# Fitting a minibinder to a PadR family regulator

The surface this binder covers is built from helices and neighboring strands of a PadR family transcriptional regulator from Evtepia sp. It mixes tyrosines and aliphatic side chains with polar and charged groups. The binder is a 65-residue miniprotein that meets it with two helices and a loop.

Target sequence: MKKDAPVPTAARKKKKASPSRFQVSMKKATTEMLTLFLLRQKPMYTYEMIQSIEQLSGGVISFHNLYLATYRLQDDKYIQEAYQELSEDNRTRIYFSITPEGSQYLDQLIQEYRTFTQTIEDIFQREPIDLGETPPLLTTPPE

Starting binder sequence: NDSDIFESPEQQRRLEAMYQEIAEPYEGQGNALEIFEEVRDEGVEDGIITEAQYQYLKRKFLPRQ

A model of the two together, with the target as the first chain:
Amino acid sequence: MKKDAPVPTAARKKKKASPSRFQVSMKKATTEMLTLFLLRQKPMYTYEMIQSIEQLSGGVISFHNLYLATYRLQDDKYIQEAYQELSEDNRTRIYFSITPEGSQYLDQLIQEYRTFTQTIEDIFQREPIDLGETPPLLTTPPE
Amino acid sequence: NDSDIFESPEQQRRLEAMYQEIAEPYEGQGNALEIFEEVRDEGVEDGIITEAQYQYLKRKFLPRQ
Repeated sequence: MKKDAPVPTAARKKKKASPSRFQVSMKKATTEMLTLFLLRQKPMYTYEMIQSIEQLSGGVISFHNLYLATYRLQDDKYIQEAYQELSEDNRTRIYFSITPEGSQYLDQLIQEYRTFTQTIEDIFQREPIDLGETPPLLTTPPE
Repeated sequence: NDSDIFESPEQQRRLEAMYQEIAEPYEGQGNALEIFEEVRDEGVEDGIITEAQYQYLKRKFLPRQ
């Protein structure tokens, strides 16, 4: 009789794989753009934004930390506090909304992202690339 | 006393609201500490939060006992 799988819940909580340096960089590079995009739709509080990104991406993009992004975007006047409301536990929640300056900045970020990613994809589609002939290796001592 | 470590009452209010929100959905779990530390590391690197401010916020919103 086959034994059931090991106890995955505890192991998964403690042993999730570390993200690659590429994944860390991509998340940081897209944090502001995704935050502004959500706040352009409606006022939201930060945890609500985190949950929305996970839902919209089907779990592919999982931010657990948008808190400093909202802090910086507010300092830069790209978002503002729209209103406050009490949570289930009578704690204050701050809802943010995008400003006109933030909406303009979002349009710029989206265009820069699309240009950058399309350029990279165009490079990949040219494989093999003609970079000219490879010079002979310098396996003899250079003189 | 401890509130003197903030640059202004507005800074304190914003940081307290932020850490309170982090703690709320993860109450009773280890995830809040992980996020607290990630925000601290990024915030200190970017000059948004000092270590003293972080320790005050952690003590207030993630009590050990």

Every verdict on binding comes from a predicted interface, so structures and outcomes alike are computed, not measured. Each round makes one swap in the running best, which at first is the starting design. Target residues are always marked as such, and all others belong to the binder.

## Round 1: I22W

I22, in the binder's first helix, rests against target Y67. The binder with I22W is predicted to underperform the running best by a wide margin. No reliable bound arrangement emerges, so there are no new contacts to inspect. Tryptophan may simply be too large for the space isoleucine fills.

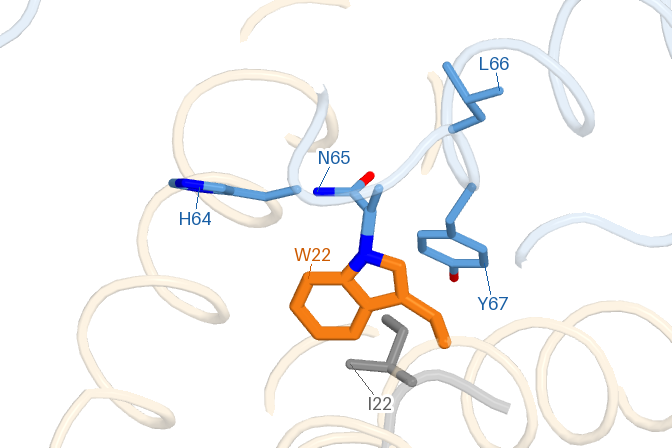
I22W is shown with target H64, N65, L66 and Y67, with the old side chain in gray, the new one in orange and target residues in blue. These views use one predicted model apiece and draw its polar contacts as dashes; the text goes by what most predictions agree on, which may be fewer bonds.

## Round 2: V39W

V39, in the binder's second helix, touches target L68. For the V39W variant, the computed result is a loss of binding relative to the running best. Tryptophan still reaches target L68, but M18 leaves that leucine and meets target Y71. The bulky ring probably disturbs the packing around it.

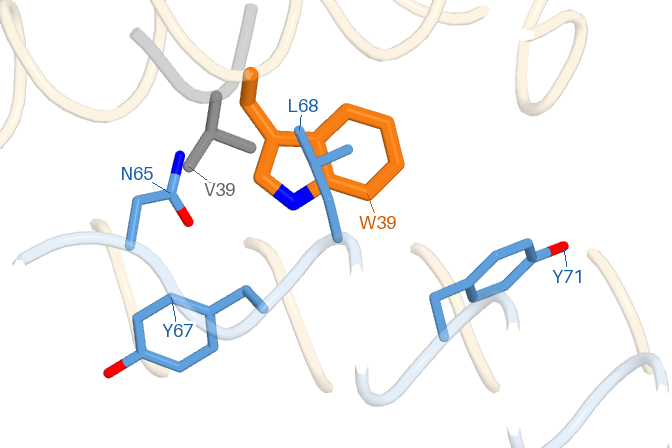
V39W is shown with target N65, Y67, L68 and Y71.

## Round 3: E42I

E42, in the second helix, lies against target L68 and forms a salt bridge with target R72. In complex with the target, the E42I variant is predicted to bind less favorably than the running best. Isoleucine touches target N65 and L68 but cannot pair with a charge, and E24 loses its hydrogen bond to target S87. Nonpolar contact seems a poor trade for a side chain that can both pack and make polar interactions.

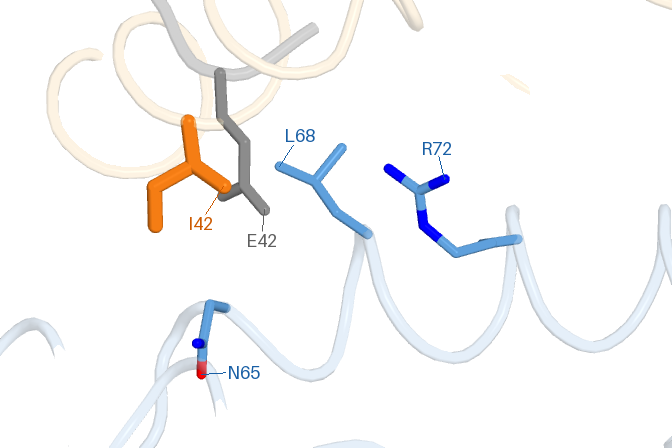
E42I appears beside target N65, L68 and R72.

## Round 4: I48A

I48, in a binder loop, nestles against target L68, Y71 and R72. The binder with I48A is predicted to roughly match the running best, and the swap is not kept. Alanine retains only the contact with target Y71, while E27 and Q29 pick up target Y47. Either those adjustments compensate, or the bulk of isoleucine contributes little.

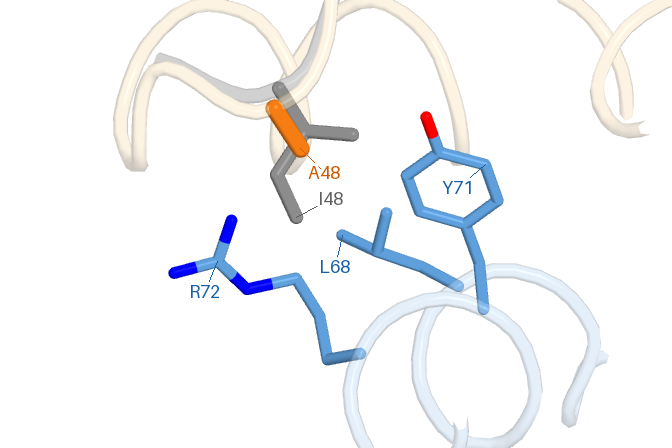
I48A is drawn with target L68, Y71 and R72.

## Round 5: D46K

D46, in the second helix, forms a salt bridge with target R72. Predicted binding for the D46K variant is about on par with the running best, which stays in place. Lysine brings a like charge near target R72 but also packs against it, and E42 gains a hydrogen bond to target N65. These contacts may offset the charge reversal.

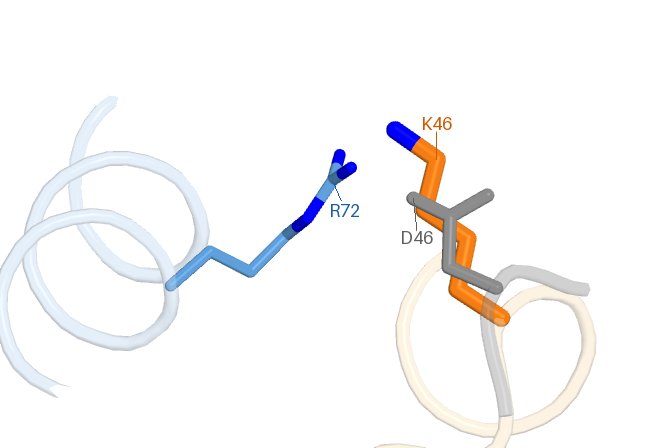
D46K appears beside target R72.

## Round 6: R13M

R13, in the first helix, makes a salt bridge with target E81. In simulations of the complex, the R13M variant is predicted to bind less favorably than the running best. Methionine finds no lasting partner, R14 stops packing against target Q74, and A17 slips from target I94. The cost may come from this wider loosening as much as from the missing charge pair.

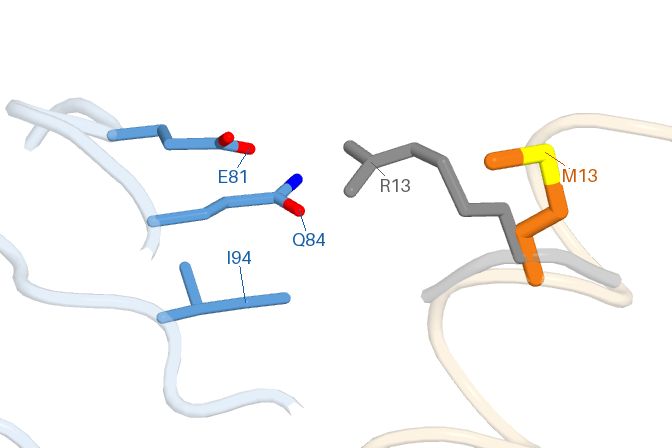
R13M is shown with target E81, Q84 and I94.

## Round 7: I22Y

This swap puts tyrosine in place of I22, the first-helix neighbor of target Y67. The binder with I22Y is predicted to fall far short of the running best. As with tryptophan, it cannot be placed on the target with confidence. Together, the two results suggest that this position has no room for a large aromatic ring.

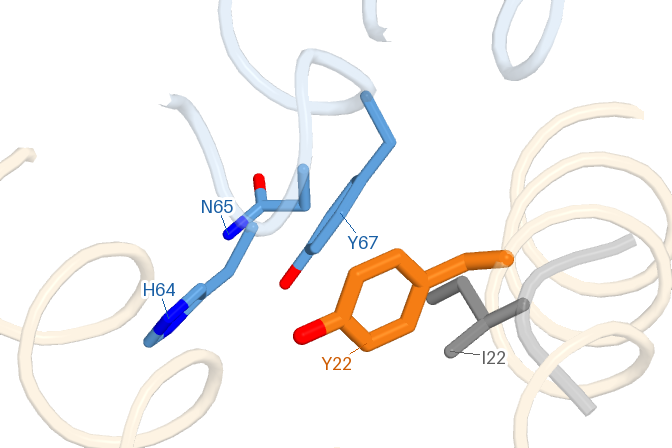
I22Y is drawn with target H64, N65 and Y67.

## Round 8: I48W

Here tryptophan replaces the loop isoleucine that touches target L68, Y71 and R72. For the I48W variant, modelled binding shows a loss relative to the running best. The ring lies against target Y71, R72 and D75, the binder shifts, and both this position and M18 lose target L68. Since alanine is tolerated, excess bulk is the likelier problem than any one lost contact.

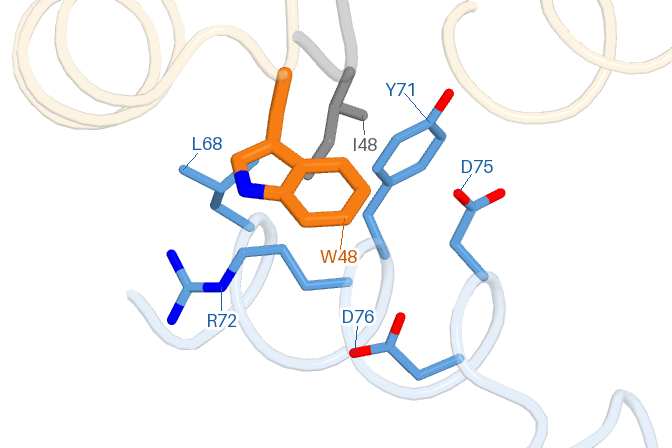
I48W appears with target L68, Y71, R72, D75 and D76.

## Round 9: M18Y

M18, in the first helix, sits against target Y67 and L68. In the modelled complex, the M18Y variant binds about as favorably as the running best, so methionine stays. Tyrosine touches target Y67, Y71, I94 and F96, and hydrogen bonds to target T70 and the backbone of target Y71. The binder also shifts, giving up contacts that include those of E21 with target Y45 and T46. Gains and losses apparently cancel.

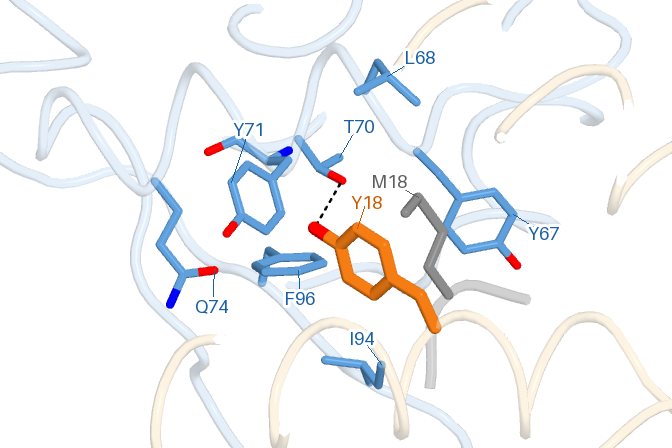
M18Y is shown with target Y67, L68, T70, Y71, I94 and F96.

## Round 10: P25D

P25, in the first helix, leans on target Y47. The binder with P25D is predicted to outbind the running best and takes its place. Aspartate keeps the tyrosine contact and adds salt bridges to target R91 and R93, while Y26 settles against target H64 and Y67, and M18 reaches target Y71. A carboxylate beside these strand arginines is the likely benefit, although removing proline may also let the backbone adjust.

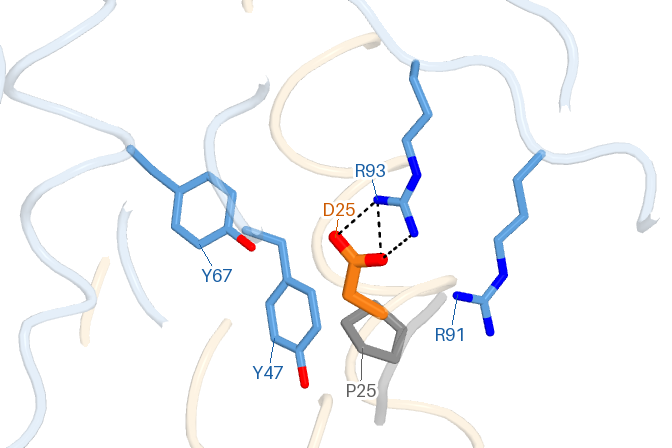
P25D is drawn with target Y47, Y67, R91 and R93.

## Round 11: E34D

The running best now carries P25D, and E34 in its second helix has no persistent contact with the target. For the E34D variant, the computed binding result is near parity, and the swap is not kept. Aspartate likewise finds no partner, which probably explains the indifference. The salt bridge from E42 to target R72 disappears without evident cost.

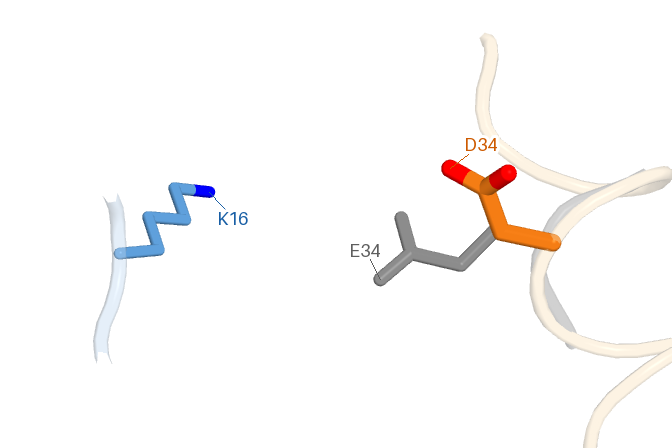
E34D is shown with target K16.

## Round 12: I48L

I48 still touches target L68, Y71 and R72 from the loop. In simulations, the I48L variant is predicted to bind about as favorably as the running best, so isoleucine remains. Leucine holds target L68 and R72 but lets go of target Y71. The position seems to accept small or medium aliphatic side chains more readily than tryptophan.

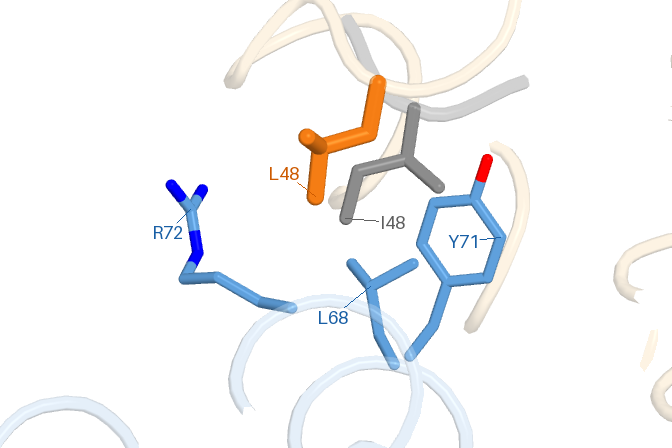
I48L appears beside target L68, Y71 and R72.

## Round 13: R14F

R14, in the first helix, lies along target Y71 and Q74. It also hydrogen bonds to target Q74 and the backbone of target Y71, and forms a salt bridge with target D75. The binder with R14F is predicted to underperform the running best. Phenylalanine packs against target T70 and Y71 but makes none of the polar links, which suggests that arginine's charged tip matters here.

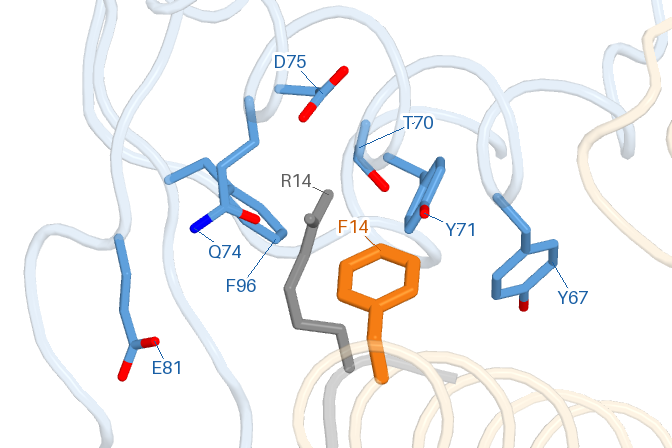
R14F is drawn among target residues including T70, Y71, Q74 and D75.

## Round 14: E21L

In the running best, first-helix residue E21 touches target Y67 and pairs with target R93. Predicted binding for the E21L variant shows a loss against that design. Leucine turns to target T92 and I94, while R13 loses target E81 and R14 loses target Q74. Removing an acid near the strand arginines plausibly combines with this loosening along the helix.

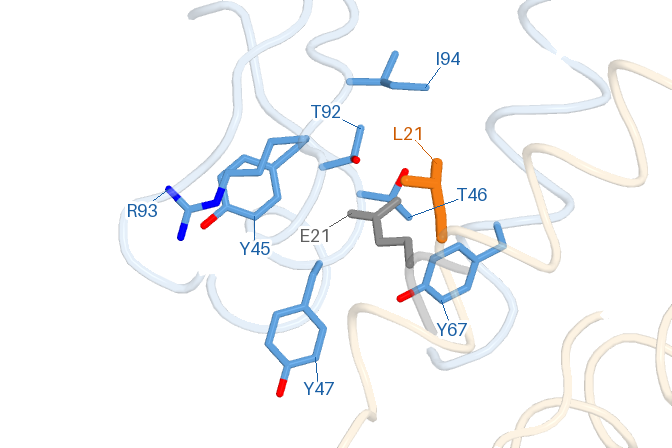
E21L appears among target residues including Y67, T92, R93 and I94.

## Round 15: Q11V

Q11, in the first helix, only grazes target Y71. In the modelled complex, the Q11V variant binds about as favorably as the running best and is not carried forward. Valine brushes the same ring just as lightly, so the position is probably too peripheral for this change to matter.

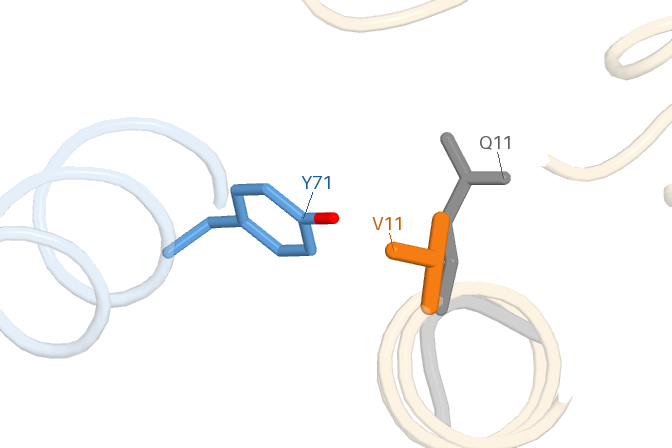
Q11V is shown beside target Y71.

## Round 16: M18E

M18 now packs against target Y67, L68 and Y71. The binder with M18E is predicted to underperform the running best severely. Of those partners, glutamate keeps only target Y67. Placing a carboxylate on this hydrophobic patch likely strips it of water without offering a countercharge, a penalty that methionine and the tolerated tyrosine both avoid.

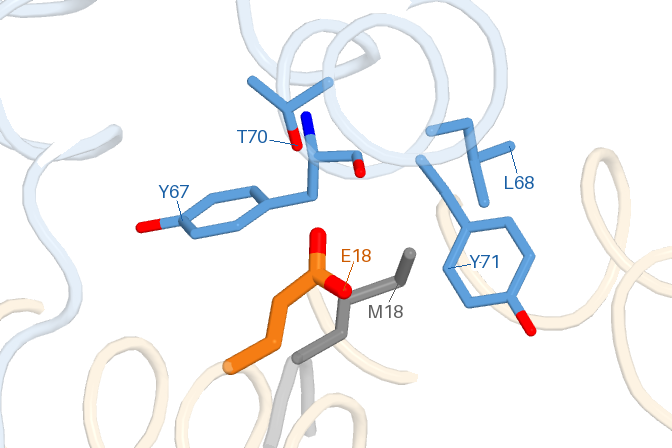
M18E is drawn with target Y67, L68, T70 and Y71.

## Round 17: G43V

G43, in the second helix, makes only glancing contact with target L68. For the G43V variant, the computed result is a large loss of binding relative to the running best. Valine presses on that leucine, but M18 loses target L68 and Y71, and Y26 loses target Y67. Glycine probably permits a close approach that a branched side chain blocks.

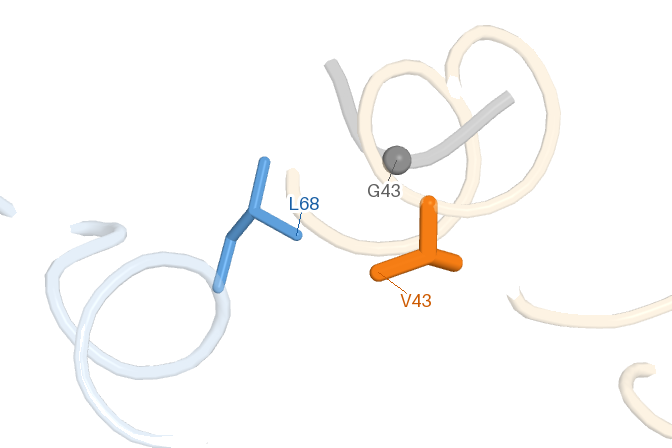
G43V appears beside target L68.

## Round 18: V39K

In the running best, V39 touches target Y67 and L68 from the second helix. In simulations, the V39K variant is predicted to bind far less favorably than that design. Lysine lies against target H64 and L68 and hydrogen bonds to the histidine's backbone, which probably cannot repay burying a charge. Taken with the tryptophan result, this points to a site suited to a compact, nonpolar residue.

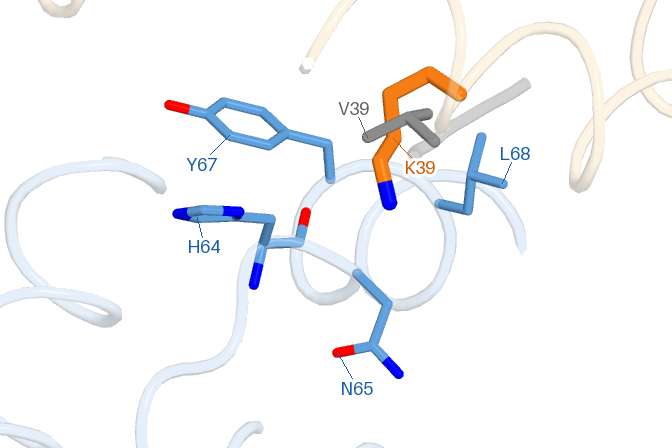
V39K is shown with target H64, N65, Y67 and L68.

## Round 19: A17R

A17, in the first helix, just brushes target I94. The binder with A17R is predicted to outbind the running best, and the swap is kept. Arginine packs against target I94, D25 gains a hydrogen bond to target Y67, and E42 gains one to target N65, though R13 loses its salt bridge to target E81. The long aliphatic stem probably fills space that alanine leaves open, since the new charge has no evident partner.

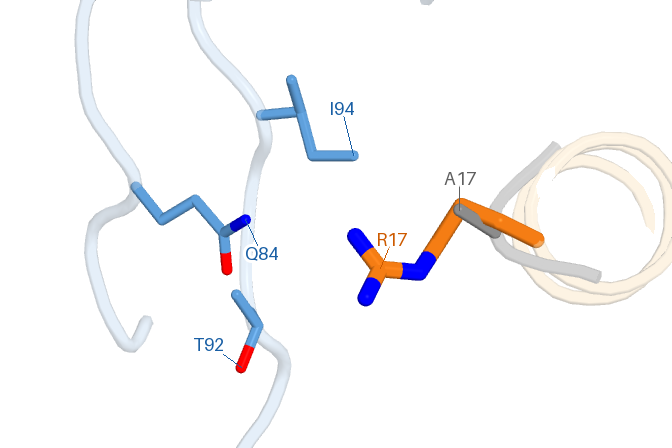
A17R is drawn with target Q84, T92 and I94.

## The final design

The overall best is A17R+P25D. It is predicted to bind far better than the starting design, and its interface is modelled with confidence.

Final binder sequence: NDSDIFESPEQQRRLERMYQEIAEDYEGQGNALEIFEEVRDEGVEDGIITEAQYQYLKRKFLPRQ

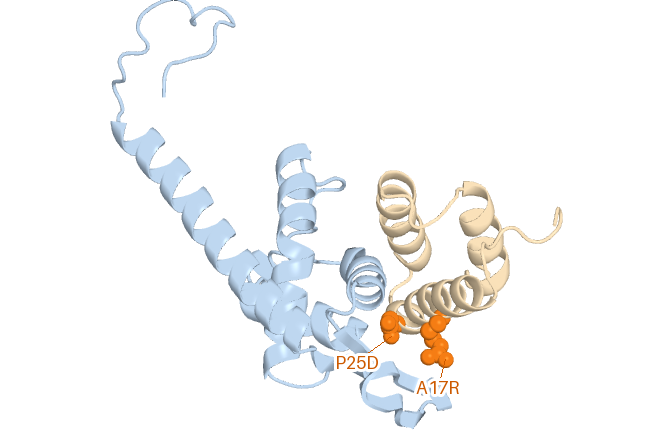
The whole final complex shows the target in pale blue and the binder in pale orange, with the side chains changed by A17R+P25D as orange spheres.

## What this target wants from a binder

The predictions favor a snug, uncharged center over target Y67, L68 and Y71. Binder position 18 takes methionine or tyrosine, positions 22 and 39 do best with their compact aliphatic residues, and position 43 prefers glycine to valine. Loop position 48 is more forgiving, accepting alanine, leucine or isoleucine.

Around that center, the predictions favor side chains matched to their local partners. These are aspartate at 25 for target R91 and R93, arginine at 14 for target Q74 and D75, and the long reach of arginine at 17 for target I94. R13, E21 and E42 each fare better than the hydrophobic replacement tried, although the final contacts do not explain the preference at 13 or 21. Not every salt bridge is essential, as the tolerated charge reversal at 46 suggests, and the peripheral swaps at 11 and 34 change little.

The swaps to avoid, on these predictions, are large aromatics at 22, tryptophan at 39 or 48, a branched side chain at 43, buried charge at 18 or 39, and hydrophobic replacements for the charged residues at 13, 14, 21 and 42.